A nanobody against Lipase 1 from Erwiniaceae

The starting design was a nanobody (VHH) that sat mainly against loops of Lipase 1 from Erwiniaceae, using all three CDRs and part of its framework. Every structure and binding outcome described here came from a predictive model, and none was measured.

The target sequence, possibly a single domain: MKPLHAQYLFCCATLSLLSPLPAMAWSDLTVFGDSLSDGGNVGRFTYDGATHPLYDEIVAQSLGDNLRPSSQGGSNYAEGGAVAVPAINPLFNTQDQLDSYLAARGGRADSDGLYIHWIGGNDLAAAALAPPRCPADSG

The starting binder: DVQLVESGGGLVQPGGSLRLSCAASESTLGKYRMAWYRQGPGEQRELVAVINPEDYTGYADSVKGRFTISRDNAKNMVYLLMSNLRPEDTAVYYCNRVGYGPWGQGTQVTVSS

Structure prediction before any mutation:
Amino acid sequence: MKPLHAQYLFCCATLSLLSPLPAMAWSDLTVFGDSLSDGGNVGRFTYDGATHPLYDEIVAQSLGDNLRPSSQGGSNYAEGGAVAVPAINPLFNTQDQLDSYLAARGGRADSDGLYIHWIGGNDLAAAALAPPRCPADSG
Amino acid sequence: DVQLVESGGGLVQPGGSLRLSCAASESTLGKYRMAWYRQGPGEQRELVAVINPEDYTGYADSVKGRFTISRDNAKNMVYLLMSNLRPEDTAVYYCNRVGYGPWGQGTQVTVSS
Repeated sequence: MKPLHAQYLFCCATLSLLSPLPAMAWSDLTVFGDSLSDGGNVGRFTYDGATHPLYDEIVAQSLGDNLRPSSQGGSNYAEGGAVAVPAINPLFNTQDQLDSYLAARGGRADSDGLYIHWIGGNDLAAAALAPPRCPADSG
Repeated sequence: DVQLVESGGGLVQPGGSLRLSCAASESTLGKYRMAWYRQGPGEQRELVAVINPEDYTGYADSVKGRFTISRDNAKNMVYLLMSNLRPEDTAVYYCNRVGYGPWGQGTQVTVSS
């Protein structure tokens, strides 16, 4: 059964004192986003090109996690050029990233996961550069 | 799950052309974003071209205007037509679903005079 859009887009791990799991434990860090977060699915978009870690990789290291691109079997689903609103870029958007994550997990998000969802920059850039062809929609 | 087998690589002179093929073991290619990737010597694998279920296509800047991704869902095939090849295009080329981890063996493309 495929999850509903709204249900999965807003599903976040929460810390609960009633959890049966060990307190403060995370099973994995999962990342969705664009070139600011992309560890190698489309490419790496760092200042120095090769050696500078991305912010999400630094966060992962601080948490004792090894964040790898989903194309290498990891949980970084970010893709350079991605947008939040699929109509703006039907090839690279966070909806497709979420769908890929859920497909890899049998349709269920990891309730013990930590999630980063950092998107919107390419949507704003596209709106600023596009001539008036269609009215702007809130996504 | 889908098994993908790449073929069509070879040795070609600069300015030449090749067509790569990606055969699927199952008839589900039309459901997924499919892509070609490449990995040069000592480099990380990079996305080269992508096609989605609605036939929108996209390309890395380094190959725009020279490469064309296409598919034939009836034959369970994805193609990469490469033209005006350059030595920098030398790599192992892989076909996969976007965001999917398991990889095939790929097909070698070598551009050399």

Numbering is sequential along each chain and follows no antibody scheme. In CDR1, binder R33 formed salt bridges with target E79 and D96. In CDR2, binder V50, N52 and Y56 covered a hydrophobic stretch of the target, P90, L91 and F92, joined by framework L47. Binder G99 in CDR3 and framework W103 hydrogen-bonded to target S70 and S71, respectively.

The first design carried R33Y. Besides its salt bridges, the arginine lay against target D96 and hydrogen-bonded to the backbone of target L91. The design ranked far worse than the start. It had no reliable pose, probably because a neutral ring cannot replace a positive charge between two acidic side chains.

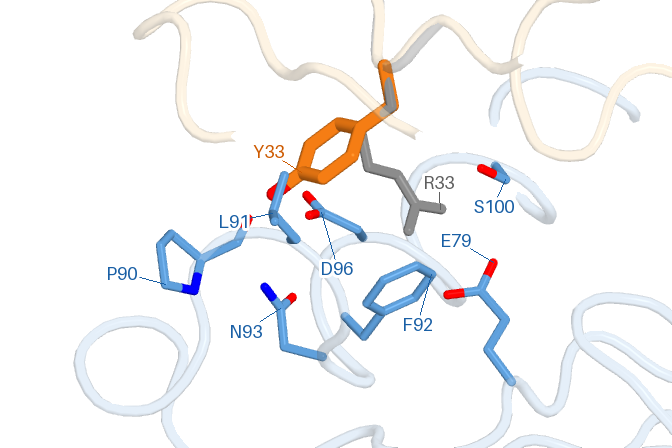
R33Y laid onto the earlier pose near target E79, L91 and D96, with the old side chain gray, the new one orange and target residues blue. These views use one predicted model apiece and draw its polar contacts as dashes; the text counts only contacts that most of the models share.

N52S+G58Q altered CDR2, where N52 hydrogen-bonded to the backbone of target P90 and leaned on L91, and binder G58 only grazed that leucine. The pair was predicted to be harmful. The binder could not be placed with confidence, and neither substitution can be blamed alone.

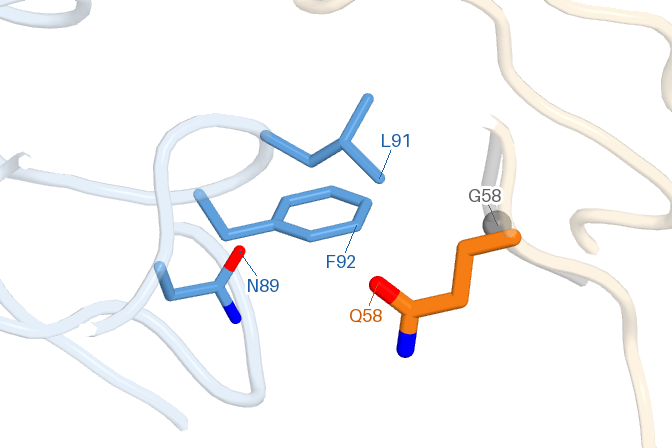
G58Q near target N89, L91 and F92.

G99S added a side chain to a CDR3 residue whose backbone bonded to target S70. This ranked far better and became the best design so far. The serine kept that bond, rested against target N41 and E79, and hydrogen-bonded to E79. Its small hydroxyl-bearing side chain probably filled a polar gap beside the carboxylate.

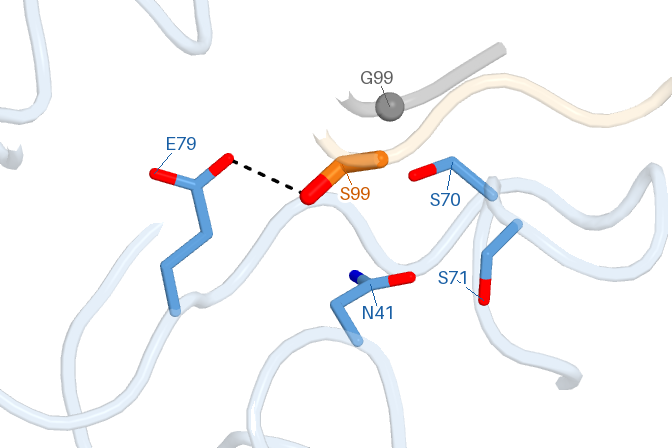
G99S with target N41, S70, S71 and E79.

Y56L replaced the CDR2 tyrosine lying on target P90 and L91. The substitution was predicted to be harmless, but brought no gain and was not kept. Leucine touched only P90, suggesting that the aromatic ring was dispensable.

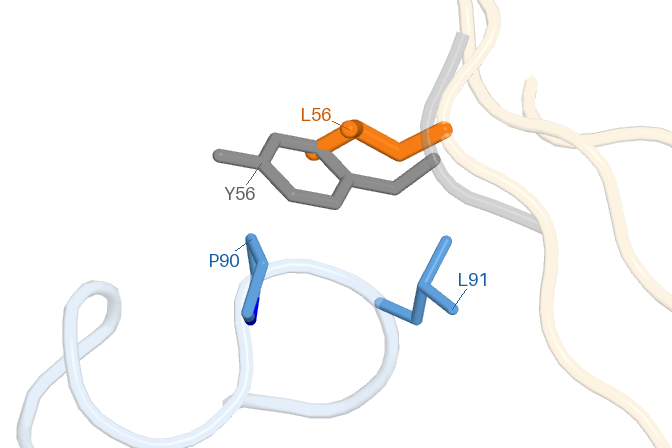
Y56L beside target P90 and L91.

Y56V put a smaller, branched residue in place of the same tyrosine on target P90 and L91. It ranked about level with the best design so far, and tyrosine stayed. Valine reached both target residues, so a modest hydrophobic side chain seemed sufficient.

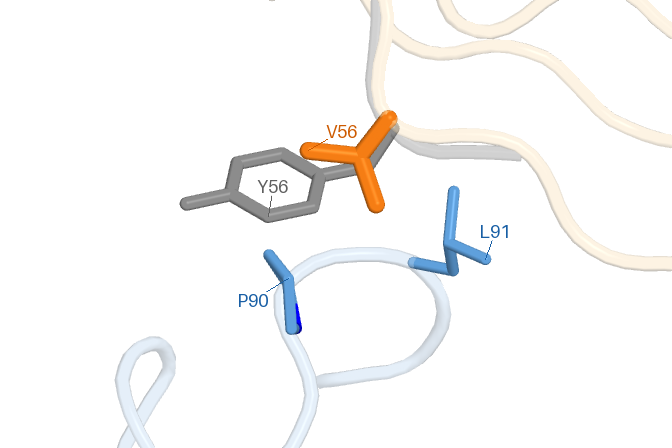
Y56V beside target P90 and L91.

In D55G+V98I+S99G, binder D55 in CDR2 had no stable contact, V98 in CDR3 brushed target E79 and F92, and binder S99 engaged target N41, S70 and E79. The combination ranked far worse. G55 remained unengaged and I98 made only glancing contacts, while G99 kept just its backbone bond to target S70. Losing the serine side chain was the likeliest cause, and a new contact between binder L47 and target V42 did not compensate.

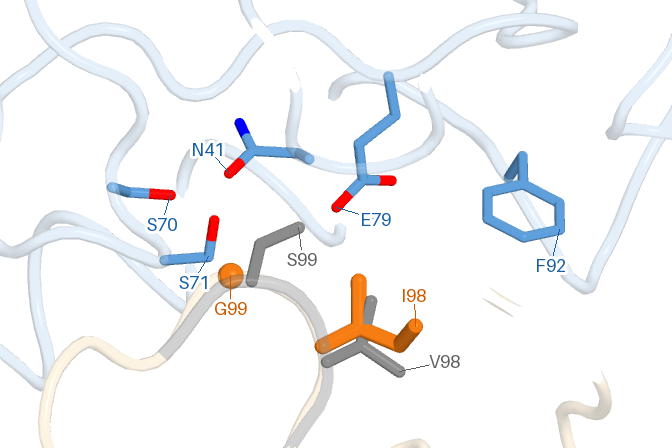
S99G and V98I with target N41, S70, E79 and F92.

N52T changed the asparagine that bonded to the backbone of target P90 and touched L91. The ranking hardly moved, and asparagine was retained. Threonine stayed against L91 but lacked the hydrogen bond, and binder Y56 lost its own contact with L91. That bond appeared optional, so its loss alone is unlikely to explain N52S+G58Q.

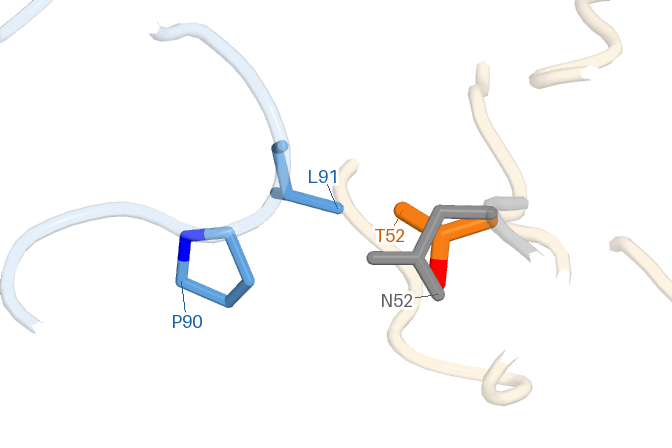
N52T near target P90 and L91.

Y32D+V98T combined a CDR1 position that had no lasting target contact with the valine that skimmed target E79 and F92. It was predicted to be very harmful. No dependable pose emerged, so contacts cannot explain the result. An extra negative charge near an acidic site, or a polar group beside F92, may have been unfavorable.

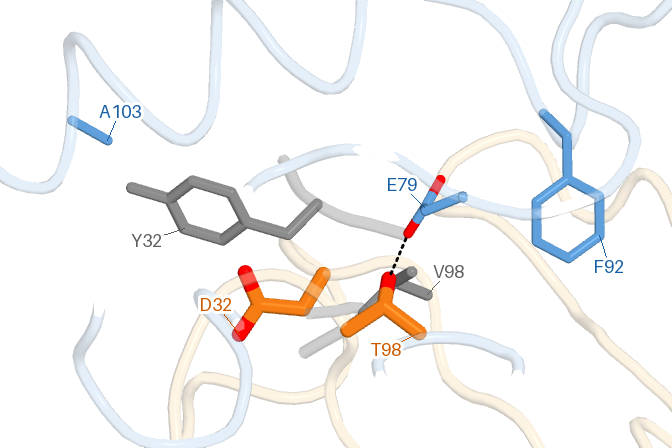
V98T and Y32D with target E79, F92 and A103.

R33S+S99Q replaced both binder side chains that bonded to target E79. The design ranked far below the best so far, and its placement was uncertain. Removing the arginine's charge could have been enough, though glutamine may also have been too long for the serine's niche.

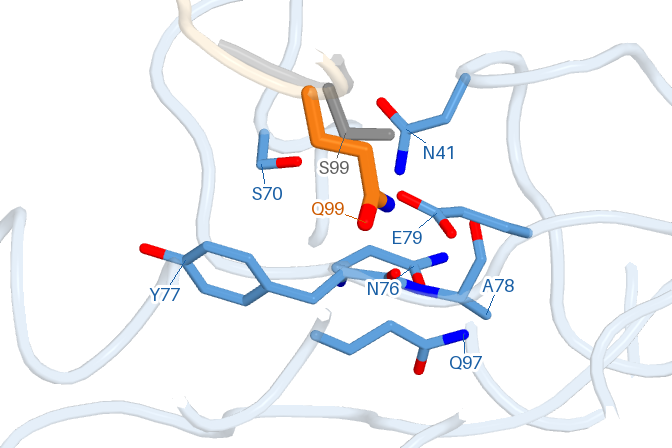
S99Q laid onto the earlier pose near target N41, S70 and E79.

G58L+V98N changed two lightly engaged binder residues, the glycine beside target L91 and the valine beside target E79 and F92. This ranked far worse and gave no trustworthy pose. Bulk at position 58 or polarity at 98 could have been responsible, since each had appeared in an earlier harmful pair, but neither was tested alone.

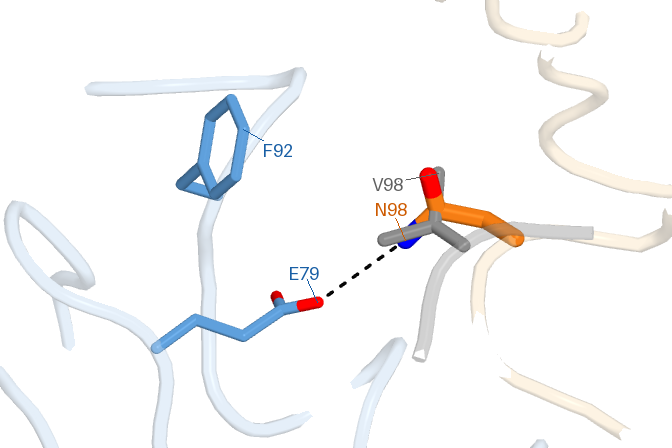
V98N near target E79 and F92.

R33D reversed the charge of the residue bridging target E79 and D96. The predicted harm was large, and no convincing complex formed. Aspartate would be expected to repel both carboxylates. Together with the tyrosine and serine designs, this pointed to a need for arginine's charge and reach.

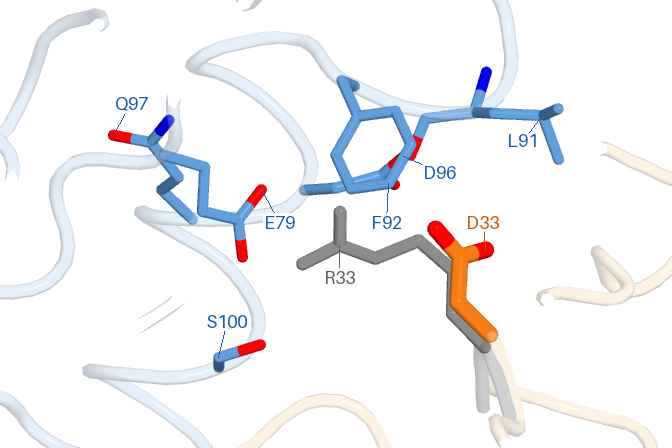
R33D laid onto the earlier pose near target E79, L91 and D96.

V98L+Y100M altered CDR3, where V98 grazed target E79 and F92, and binder Y100 scarcely met target S70 and S71. The pair was predicted to be helpful and joined G99S in the best design so far. L98 settled against target F92, and M100 lay on a target helix at S100 and A104. Binder S99 gained a backbone-to-backbone hydrogen bond with target S71, while binder R33 lost its salt bridge to target D96. Closer packing by the two hydrophobic side chains probably outweighed that loss, although their shares cannot be separated.

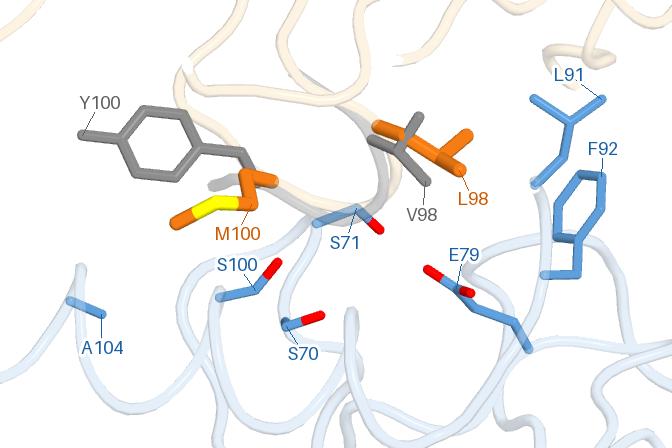
Y100M and V98L with target S70, S71, F92, S100 and A104.

V50S+S99H+M100H changed three engaged binder residues: V50 on target L91 and F92, S99 at target N41, S70, S71 and E79, and M100 on the helix. The result ranked far worse. With no reliable pose the cause stayed open, but serine could have weakened the hydrophobic patch, and the rigid histidine rings may have fitted poorly.

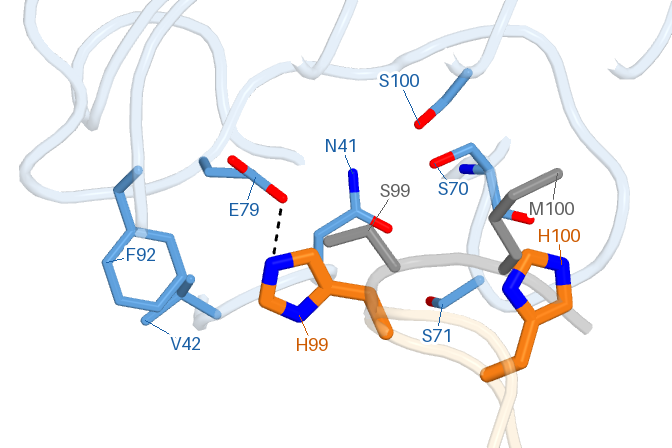
S99H and M100H with target N41, S70, E79 and S100.

T28S+Y56V+G101A spanned all three CDRs. Binder T28 had no persistent contact, Y56 lay on target P90 and L91, and binder G101 brushed target S70 and S71. The design ranked better, and all three substitutions were carried forward. S28 remained unengaged, V56 kept the tyrosine's partners, and A101 formed a backbone-to-backbone hydrogen bond with target S70. Since Y56V had earlier made little difference, alanine steadying the loop is a plausible explanation, though G101A was not isolated.

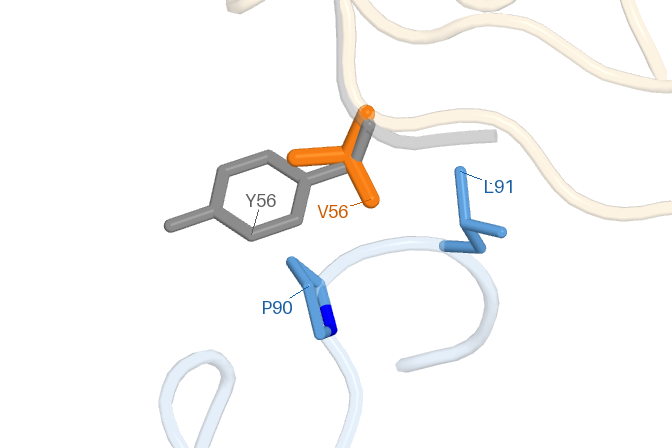
Y56V with target P90 and L91.

L98V+S99G+M100Y restored three starting residues in CDR3. The leucine had touched target F92, the serine target N41, S70, S71 and E79, and the methionine the helix. This ranked far worse than the best design so far. V98 and Y100 made only light contacts, G99 kept only its backbone bonds, and binder A101 lost its bond to target S70. The salt bridge from binder R33 to target D96 returned, but apparently could not make up for the lost CDR3 contacts.

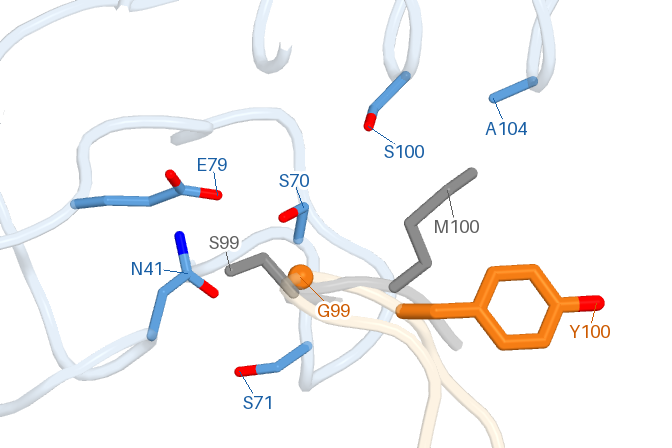
S99G and M100Y with target N41, E79, S100 and A104.

The best design overall was T28S+Y56V+V98L+G99S+Y100M+G101A. It ranked far better than the start, and its interface was predicted with confidence.

Its sequence: DVQLVESGGGLVQPGGSLRLSCAASESSLGKYRMAWYRQGPGEQRELVAVINPEDVTGYADSVKGRFTISRDNAKNMVYLLMSNLRPEDTAVYYCNRLSMAPWGQGTQVTVSS

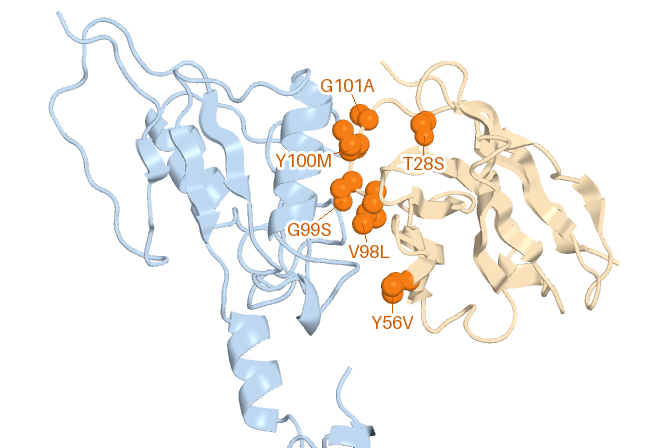
The final complex, with the target pale blue, the binder pale orange and side chains that differ from the start as orange spheres.

Against this target, the predictions favor a binder that meets target E79 with arginine at position 33 and serine at 99, the one substitution that helped on its own. They also favor hydrophobic cover for target P90, L91 and F92, supplied by binder L47, V50, L98 and position 56, where tyrosine, leucine and valine served about equally. Binder position 52 accepted asparagine or threonine. The preferred CDR3 laid a flexible methionine at 100 on the target helix and carried alanine at 101, with its backbone and framework W103 bonding to the target's S70 and S71 loop.

The predictions argue against replacing binder R33 or returning S99 to glycine. Larger residues at binder positions 58 and 99, polar ones at 50 and 98, histidine at 100 and aspartate at 32 also look best avoided, though the evidence against them came only from combined substitutions.